Biochemist: The target is the CRM domain-containing protein from Methanomicrobiaceae, and the binder is a nanobody, with both chains numbered sequentially as shown.

Target sequence: MSRRELNKELNELKATVWIGKNGIGESTVEEIKRQIKDSGTIKIKWLRSTDVNPEDIADKTGSTLVQTRGRTMVLQKRKK

Starting nanobody: QVQLVESGGGLVQAGGSLRLSCAASGSIDSIVGMGWYRQAPGKERELVAAIIIGLGKRYYADSVKGRFTISRDNAKNTVYLQMNSLKPEDTAVYYCAAIDLLRDKDYWGQGTQVTVSS

Structure prediction before any mutation:
Amino acid sequence: MSRRELNKELNELKATVWIGKNGIGESTVEEIKRQIKDSGTIKIKWLRSTDVNPEDIADKTGSTLVQTRGRTMVLQKRKK
Amino acid sequence: QVQLVESGGGLVQAGGSLRLSCAASGSIDSIVGMGWYRQAPGKERELVAAIIIGLGKRYYADSVKGRFTISRDNAKNTVYLQMNSLKPEDTAVYYCAAIDLLRDKDYWGQGTQVTVSS
């Protein structure tokens, strides 16, 4: 499996968290943590008008950033 | 920097089994895919099996389906290839690979020889 093929697999994931114009609040951080605990990997999407720092969100949620593309990011559960 | 250390290769009779191991260390947090490739003399390197770590999705070459199983030990950052019902055609150098999409890097192990005698 090449990086190109792996990127394609991640691109096909459906976003399950959306960040609106008001940015990310505590409840959204907790929802991301819950989904990562349940699923291991999630995709997050945000509005083009919203300033989002993917690395900051990964840090706040205790997860690992593994892909960014356009206005999406993929977060993966950290290993202990 | 990521280091991959392979083990478990060797000589085995046709119909036998081997288990390959690949231990990953270093900056491994952003690795999203790991897998096994093989290269026989005079042939191109080919994918044998792979796993997407977060998704748990697994891939196998048609030639090994039903005989080989890829698995991962999350606690040890180790990927295994259980090879059953081995055939002389499985003879090759087997390489572990790890993919970091964020850093746009591939990492490879040193390779371990698997030889299946008839």
């Amino acid at each position: 499996m090449s990086r190109r093929e792996l990127n394609k697999e991640l691109n096909e994931l459906k976003a399950t968290v959306w960040i609106g114009k008001n940015g990310i609040g505590e409840s959204t951080v907790e929802e991301i943590k819950r989904q990562i605990k349940d699923s291991g990997t999630i995709k997050i999407k945000w509005l083009r008008s919203t300033d989002v720092n993917p690395e900051d969100i990964a840090d706040k949620t205790g997860s690992t950033l593994v892909q960014t593309r356009g206005r999406t990011m993929v977060l993966q559960k950290r290993k202990k | 920097q990521v280091q991959l250390v392979e083990s478990g290769g060797g000589l085995v009779q046709a119909g036998g089994s081997l288990r390959l191991s690949c231990a990953a260390s270093g900056s491994i947090d952003s690795i999203v895919g790991m897998g096994w490739y093989r290269q026989a003399p005079g042939k191109e390197r080919e994918l044998v099996a792979a796993i997407i770590i977060g998704l748990g999705k697994r891939y196998y070459a048609d030639s090994v389906k039903g005989r080989f199983t890829i698995s991962r030990d999350n606690a040890k950052n180790t990927v295994y290839l259980q090879m059953n019902s081995l055939k002389p055609e499985d003879t090759a150098v087997y390489y572990c690979a790890a993919i970091d999409l964020l850093r746009d890097k591939d990492y490879w192990g040193q390779g371990t020889q698997v030889t299946v005698s008839s």

Structural biologist: Every structure and every outcome we discuss is a model's prediction, and none has been checked at the bench.

Biochemist: Start with CDR3. Would L101Q be a step backward for this binder?

Structural biologist: Yes, predicted binding worsens, and the starting design stays the working design. Leu101 packs on the target's Arg3, Leu6, Asn7 and Leu10. With Gln101 the model cannot place the binder reliably, so the new contacts can't be read. A likely reason is that a polar side chain suits this largely greasy patch less well than leucine does.

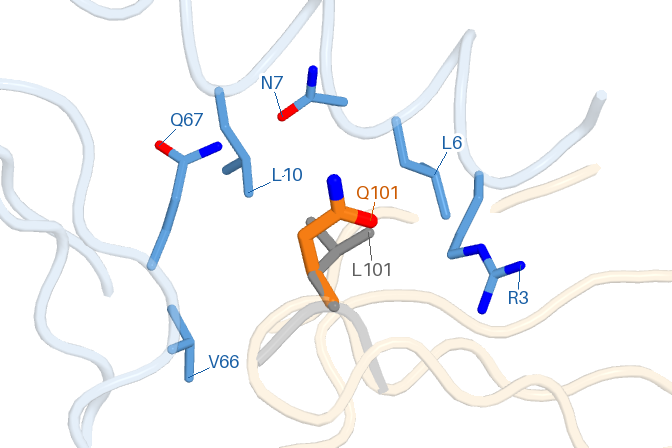
L101Q in close-up, with the old side chain in gray, the new one in orange and target residues Arg3, Leu6, Asn7, Leu10, Val66 and Gln67 in blue. Dashes in these pictures mark polar contacts in a single prediction; a bond that most other predictions lack is treated as absent in the text.

Biochemist: Now CDR2. If I introduce G54D, does predicted binding go down?

Structural biologist: Yes, it drops, so the working design is unchanged. Gly54 lies beside the target's Ser39, Gly40, Thr41 and Gln76, touching them only lightly. The Asp54 version has no dependable predicted placement. Perhaps there is little room here for a side chain, even a small one.

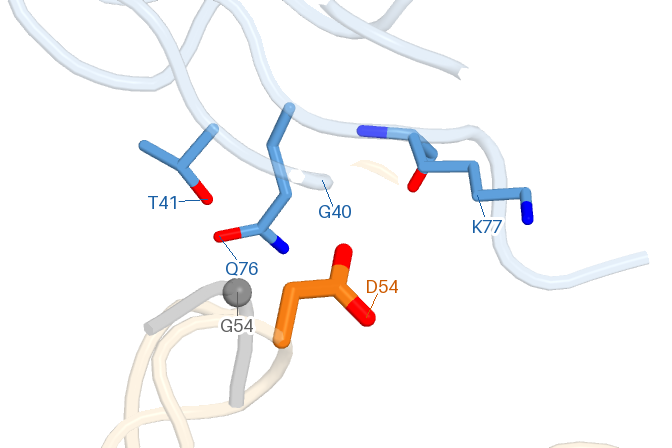
G54D in close-up, with target residues Gly40, Thr41, Gln76 and Lys77.

Biochemist: Next, a pair: S30R in CDR1 with D104R in CDR3. Tell me plainly whether it helps or harms the binder's predicted binding.

Structural biologist: Helps, and both swaps carry forward into the working design. Ser30 makes only slight contact with the target's Thr64, Leu65 and Val66. Arg30 forms a salt bridge with Glu55, and its side chain hydrogen-bonds to the backbone of Leu65. Asp104 has a salt bridge with the target's Arg3, whereas Arg104 merely packs on it. The new charge pairing at position 30 may outweigh that loss, but the swaps come together, so neither can claim the credit.

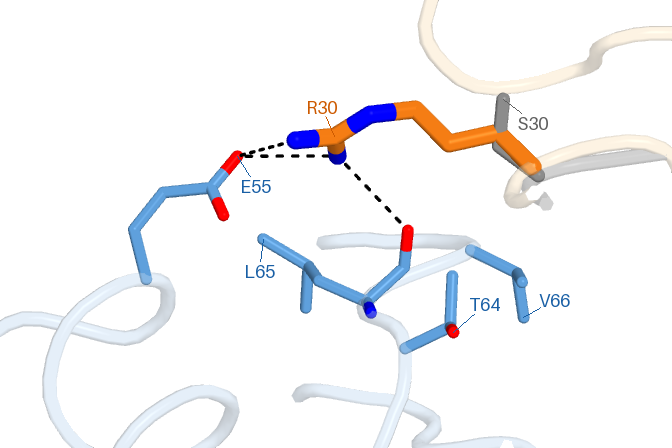
S30R in close-up, with target residues Glu55, Thr64, Leu65 and Val66.

Biochemist: Hypothetically, would G33F in CDR1 plus G54Y in CDR2 make this binder worse at binding the target or better?

Structural biologist: Worse, by prediction, so neither is kept. Phe33 packs on the target's Met1 and Leu6, where Gly33 has only a light touch on Leu6. Tyr54 packs on Leu10 and Thr41 and keeps its backbone hydrogen bond to Thr41, but the one Gly54 makes to Gln76 disappears. The binder's Leu55 also lets go of Thr41. Two bulky rings in place of glycines may gain surface at the cost of fit, though the pair doesn't show which matters more.

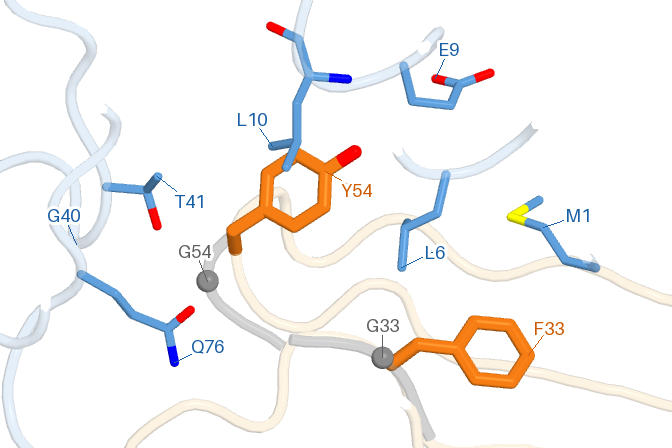
G33F and G54Y in close-up, with target residues Met1, Leu6, Glu9, Leu10, Gly40, Thr41 and Gln76.

Biochemist: Say whether D29Y with I31Y, both in CDR1, hurts or helps the binder's predicted binding to the target.

Structural biologist: Hurts, and the working design stands. Asp29 makes only light contact with the target's Thr64 and Gln76. Tyr29 packs on Lys77, Arg78 and Lys79, and its backbone bonds to Gln76. Tyr31 keeps the backbone hydrogen bond to Gln76 that Ile31 makes. Meanwhile, the binder's Arg30 loses both its salt bridge with Glu55 and its hydrogen bond to the Leu65 backbone. Losing that charge pairing may cost more than the tyrosines bring.

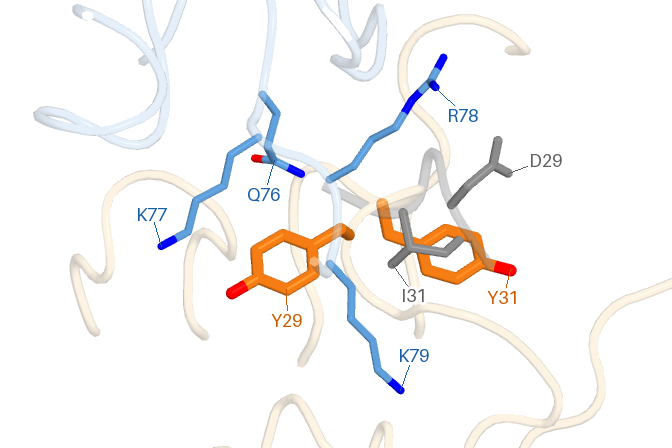
D29Y and I31Y in close-up, with the old binder laid onto the new pose and target residues Gln76, Lys77, Arg78 and Lys79.

Biochemist: What happens to predicted affinity for the target when I99Q and L101I are introduced together into CDR3?

Structural biologist: Affinity is expected to rise, and both swaps join the working design. Ile99 packs on the target's Ser2, Arg3 and Leu6. Gln99 still packs on Arg3 and Leu6, and its side chain adds a hydrogen bond to the backbone of Met1. Ile101 keeps Leu101's packing on Leu6, Asn7 and Leu10 but gives up Arg3. Gln99's extra polar contact is a plausible benefit, while position 101 stays hydrophobic. Their separate shares are unknown.

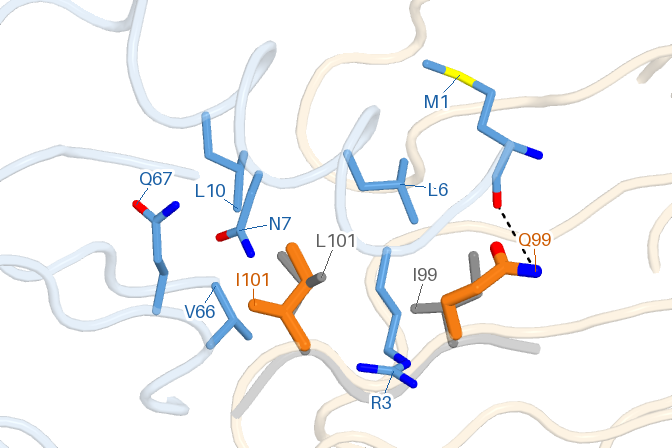
I99Q and L101I in close-up, with target residues Met1, Arg3, Leu6, Asn7, Leu10, Val66 and Gln67.

Biochemist: Would L55W in CDR2, together with L102Q in CDR3, be a step backward for this binder?

Structural biologist: Yes, a large one in the predictions, so the working design is untouched. Leu55 packs on the target's Leu13 and Thr41. Trp55 packs on Glu9, Leu10 and Leu13 and makes a backbone hydrogen bond to Thr41. Leu102 packs on Leu65, while Gln102 packs on Val66 and Gln67. Elsewhere, Asp29 loses its backbone bond to Gln76, Ile52 its packing on Met1, and Ile101 its packing on Leu10. The larger ring may shift the binder's neighbouring contacts, but blame can't be divided between the two.

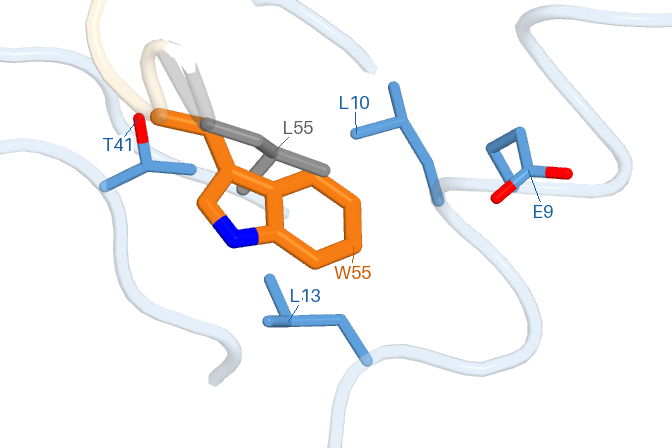
L55W in close-up, with target residues Glu9, Leu10, Leu13 and Thr41.

Biochemist: Back to CDR1. If I introduce I31M, does predicted binding go down?

Structural biologist: No, it goes up, and Met31 becomes part of the working design. Residue 31 keeps its backbone hydrogen bond to the target's Gln76. The changes are nearby: Asp29 now packs on Arg78, and its side chain hydrogen-bonds to the backbone of Lys79. Arg30 loses its salt bridge with Glu55, and Ile101 trades Asn7 for Arg3. No new contact from Met31 itself explains the gain; Asp29's new ones may contribute.

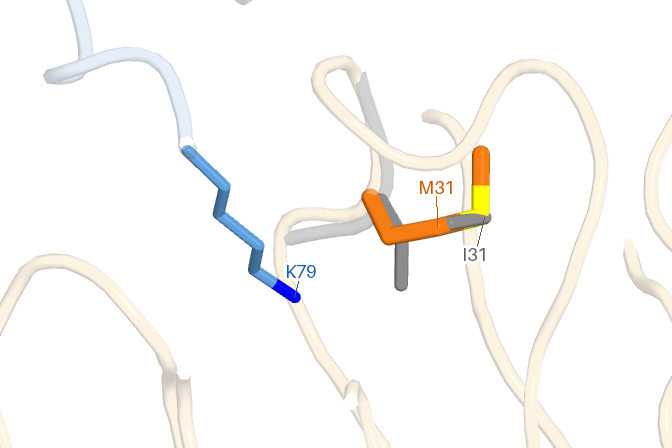
I31M in close-up, with target residue Lys79.

Biochemist: Tell me plainly whether D29Y plus G33W, again in CDR1, helps or harms the binder's predicted binding.

Structural biologist: Harms, by a wide margin, so both are dropped. Asp29 now packs on the target's Thr64 and Arg78, with a backbone bond to Gln76 and a side-chain bond to the Lys79 backbone. Gly33 only brushes Leu6. The model gives no trustworthy arrangement for Tyr29 and Trp33, so their contacts remain unknown. Bulk at both positions is a possible cause.

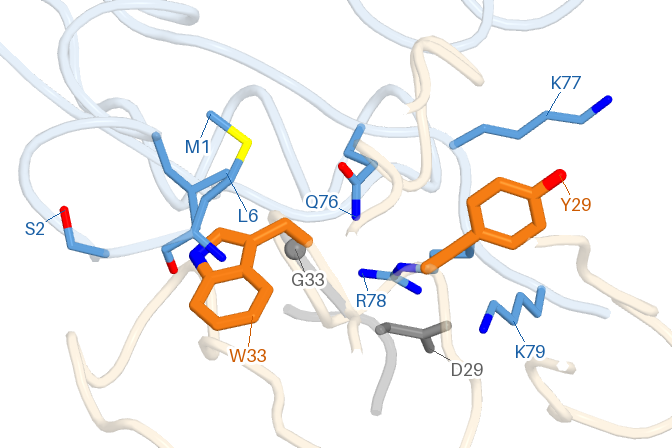
D29Y and G33W in close-up, with the variant laid onto the earlier design's pose and target residues Met1, Ser2, Leu6, Gln76, Lys77, Arg78 and Lys79.

Biochemist: Hypothetically, would Q99R in CDR3 make this binder worse at binding the target or better?

Structural biologist: Far worse, by prediction, and Gln99 stays. It packs on the target's Arg3 and Leu6. The position of Arg99 can't be predicted with confidence, but a positive charge brought near Arg3 would likely be repelled.

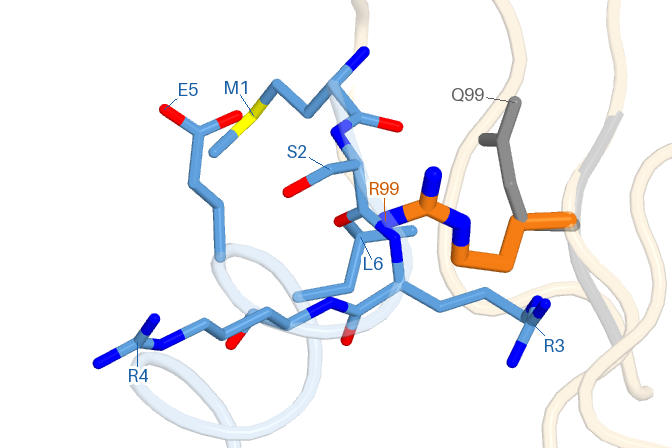
Q99R in close-up, with the variant laid onto the earlier design's pose and target residues Met1, Ser2, Arg3, Arg4, Glu5 and Leu6.

Biochemist: Say whether D29Y on its own hurts or helps the binder's predicted binding to the target.

Structural biologist: Hurts, so Asp29 remains in the working design. Tyr29 still packs on the target's Thr64 but loses Arg78, the backbone bond to Gln76 and the side-chain bond to the Lys79 backbone. Gly54 gains a backbone bond to Gln76, while Arg30 loses its packing on Thr64. The lost polar contacts probably matter more than the added ring.

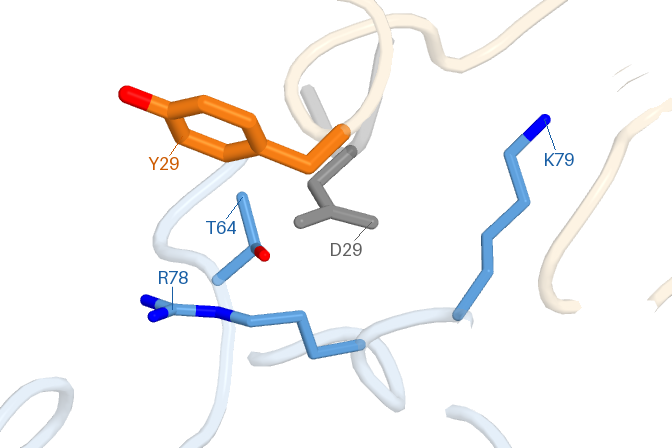
D29Y in close-up, with target residues Thr64, Arg78 and Lys79.

Biochemist: What happens to predicted affinity for the target when A50Y is introduced into CDR2?

Structural biologist: Affinity is expected to fall, and Ala50 is retained. Ala50 packs on the target's Met1; Tyr50 packs on Met1 and Leu6. But the binder's Leu47 loses Met1, and Ile101 swaps Arg3 and Gln67 for Asn7. The larger side chain may be displacing its neighbours.

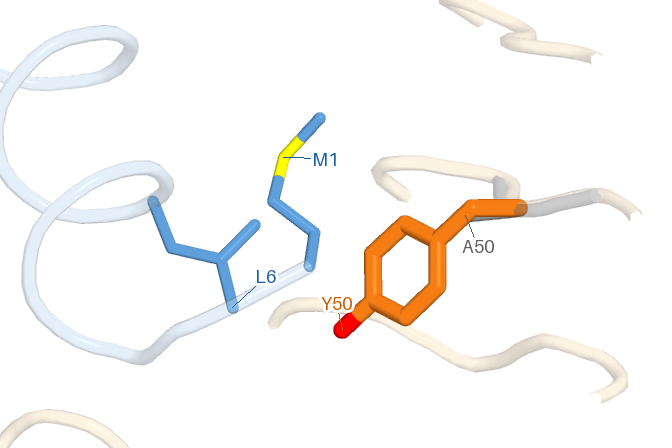
A50Y in close-up, with target residues Met1 and Leu6.

Biochemist: Would R30F in CDR1 be a step backward for this binder?

Structural biologist: Yes, predicted binding worsens, so Arg30 stays. Both Arg30 and Phe30 pack on the target's Thr64, so the local contacts don't explain the drop. Farther away, Gly54 loses its backbone bond to Thr41, and Ile101 loses Arg3 and Gln67 but gains Asn7. Lys57 also picks up packing on Glu9. Removing a positive charge from the neighbourhood of Glu55 might contribute, although no salt bridge is present in the working design.

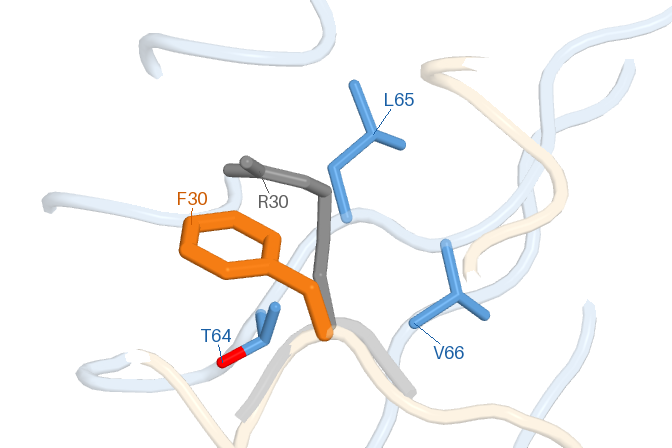
R30F in close-up, with target residues Thr64, Leu65 and Val66.

Biochemist: If I introduce I53M in CDR2 and L102F in CDR3, does predicted binding go down?

Structural biologist: Yes, it drops sharply, and neither is adopted. Ile53 barely reaches the target's Gln76. Leu102 is busier: it packs on Leu65, Val66 and Gln67 and shares a backbone-to-backbone hydrogen bond with Val66. The variant's placement is too uncertain to interpret. Phe102 may be too large for this spot, but the pairing leaves that open.

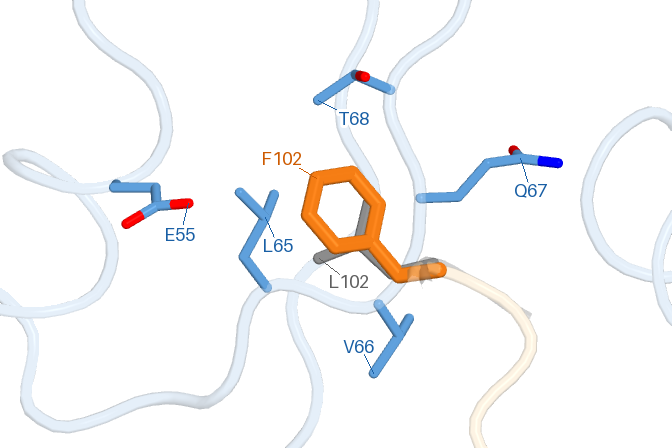
L102F in close-up, with target residues Glu55, Leu65, Val66, Gln67 and Thr68.

Biochemist: Tell me plainly whether D29L with R30S, side by side in CDR1, helps or harms the binder's predicted binding.

Structural biologist: Harms, and severely, so the working design keeps Asp29 and Arg30. Asp29 contacts the target's Thr64, Arg78, Gln76 and Lys79, while Arg30 packs on Thr64. No firm placement emerges for the variant. Leucine cannot replace aspartate's side-chain hydrogen bond, and serine is shorter and uncharged; either change could be responsible.

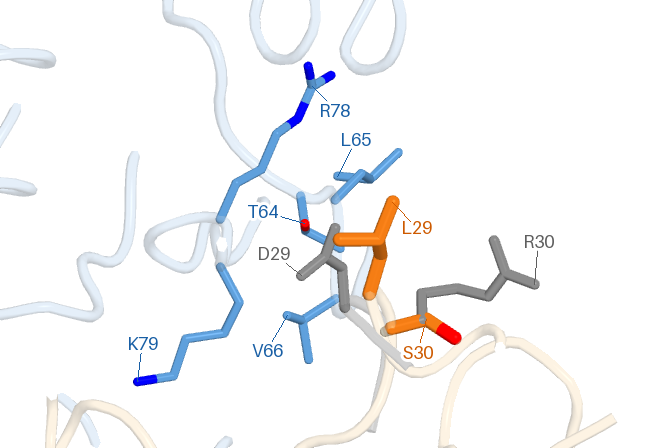
D29L and R30S in close-up, with target residues Thr64, Leu65, Val66, Arg78 and Lys79.

Biochemist: Hypothetically, would D100W in CDR3 make this binder worse at binding the target or better?

Structural biologist: Far worse, in the model's view, and Asp100 is kept. It makes only faint contact with the target's Arg3, and Trp100 has no reliable predicted position. The contacts don't explain so large a fall. Swapping a small acid for a bulky ring could disturb the loop itself.

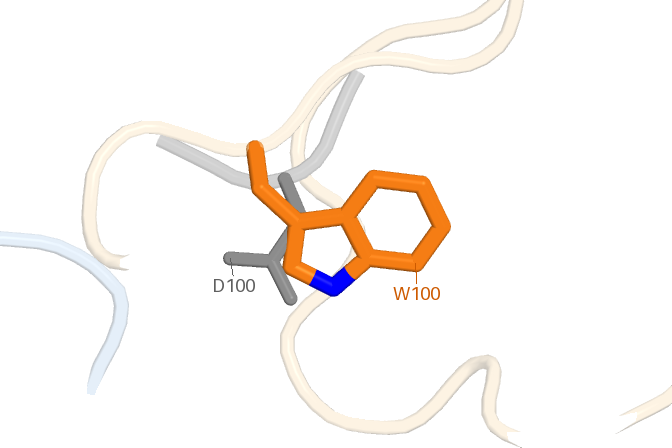
D100W in close-up, with no target residue close enough to be drawn.

Biochemist: Say whether D106P, near the end of CDR3, hurts or helps the binder's predicted binding to the target.

Structural biologist: Hurts, badly, so Asp106 stays. It packs on the target's Arg3 and forms a salt bridge with it. Proline has no charge to offer Arg3, which probably accounts for some of the loss, though the variant's uncertain pose hides the rest.

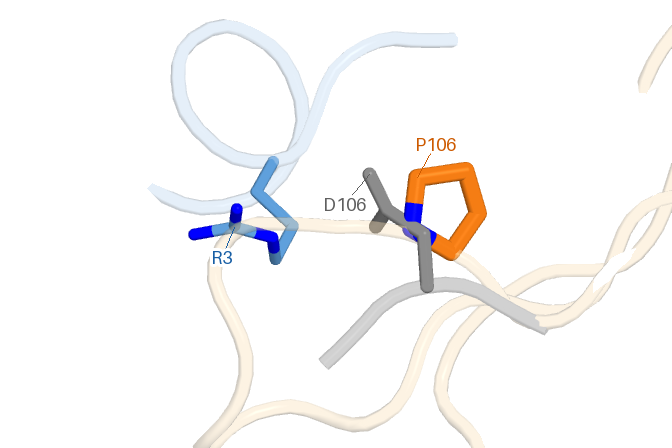
D106P in close-up, with the variant laid onto the earlier design's pose and target residue Arg3.

Biochemist: What happens to predicted affinity for the target when R104K and D106T are introduced together into CDR3?

Structural biologist: Affinity is expected to fall steeply, and the working design is unchanged. Lys104, like Arg104, has only a marginal contact with the target's Arg3. Thr106 hydrogen-bonds to Arg3, but the salt bridge from Asp106 is gone. Gly54 also loses its backbone bond to Thr41. The missing negative charge is the likelier culprit, though the swaps aren't separated.

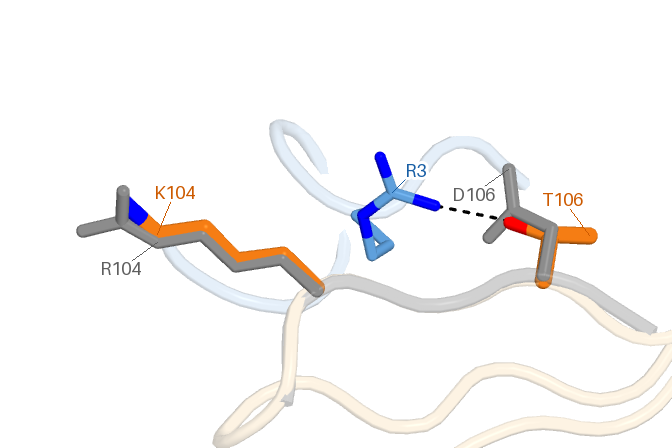
R104K and D106T in close-up, with target residue Arg3.

Biochemist: Would D106R be a step backward for this binder?

Structural biologist: Yes, a large one by prediction, so Asp106 is retained. Arg106 trades the salt bridge with the target's Arg3 for a side-chain hydrogen bond to the Met1 backbone. Arg104 now sits close to Arg3, like charge against like. Gly54 loses its backbone bond to Thr41, Ile101 exchanges Gln67 for Asn7, and Leu102 loses its backbone pairing with Val66. Reversing the charge opposite Arg3 is a reasonable explanation.

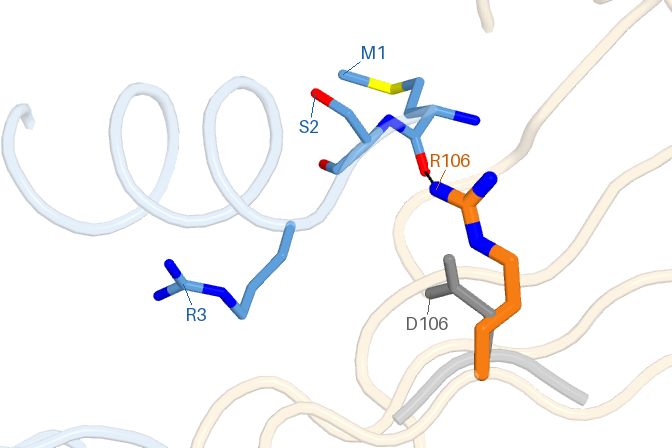
D106R in close-up, with target residues Met1, Ser2 and Arg3.

Biochemist: Which design finishes on top?

Structural biologist: The one carrying S30R, I31M, I99Q, L101I and D104R, predicted to bind far better than the starting nanobody.

Final nanobody: QVQLVESGGGLVQAGGSLRLSCAASGSIDRMVGMGWYRQAPGKERELVAAIIIGLGKRYYADSVKGRFTISRDNAKNTVYLQMNSLKPEDTAVYYCAAQDILRRKDYWGQGTQVTVSS

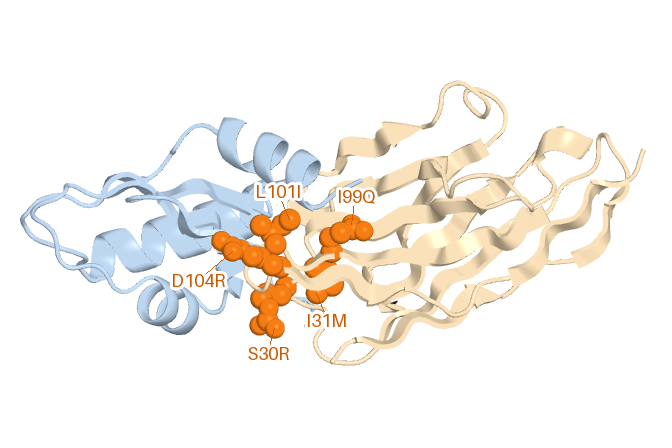
The whole final complex, with the target in pale blue, the binder in pale orange and the side chains that differ from the start as orange spheres.

Biochemist: So what does this target want from a binder?

Structural biologist: The predictions favor an acid at position 106, facing the target's Arg3: every replacement tried there fares far worse, though one came with a second swap. At 99, they favor neutral glutamine over arginine. Position 101 needs a hydrophobic side chain, leucine or isoleucine, against Leu6 and its neighbours. Leucine looks best at 102, beside Leu65 and Val66, but its alternatives were tried only in pairs.

In CDR1, keep Asp29 for its polar contacts near Gln76 and Lys79, and Arg30 over phenylalanine. Met31 is favored over isoleucine, for reasons the contacts leave unclear. In CDR2, keep Gly54 and the small Ala50; Leu55 also looks suitable, though its only replacement came in a pair. Val32, Ile52 and Lys57, which pairs with Glu9, also support the modelled interface, but were never varied.

Avoid added positive charge close to Arg3, especially at 99 or 106. Arg104 is tolerated within a successful pair, but its own value is unproven. Avoid assuming that a bigger side chain binds better: aromatic swaps at 29, 30, 50 and 100 each lower predicted binding on their own, even where some add contacts.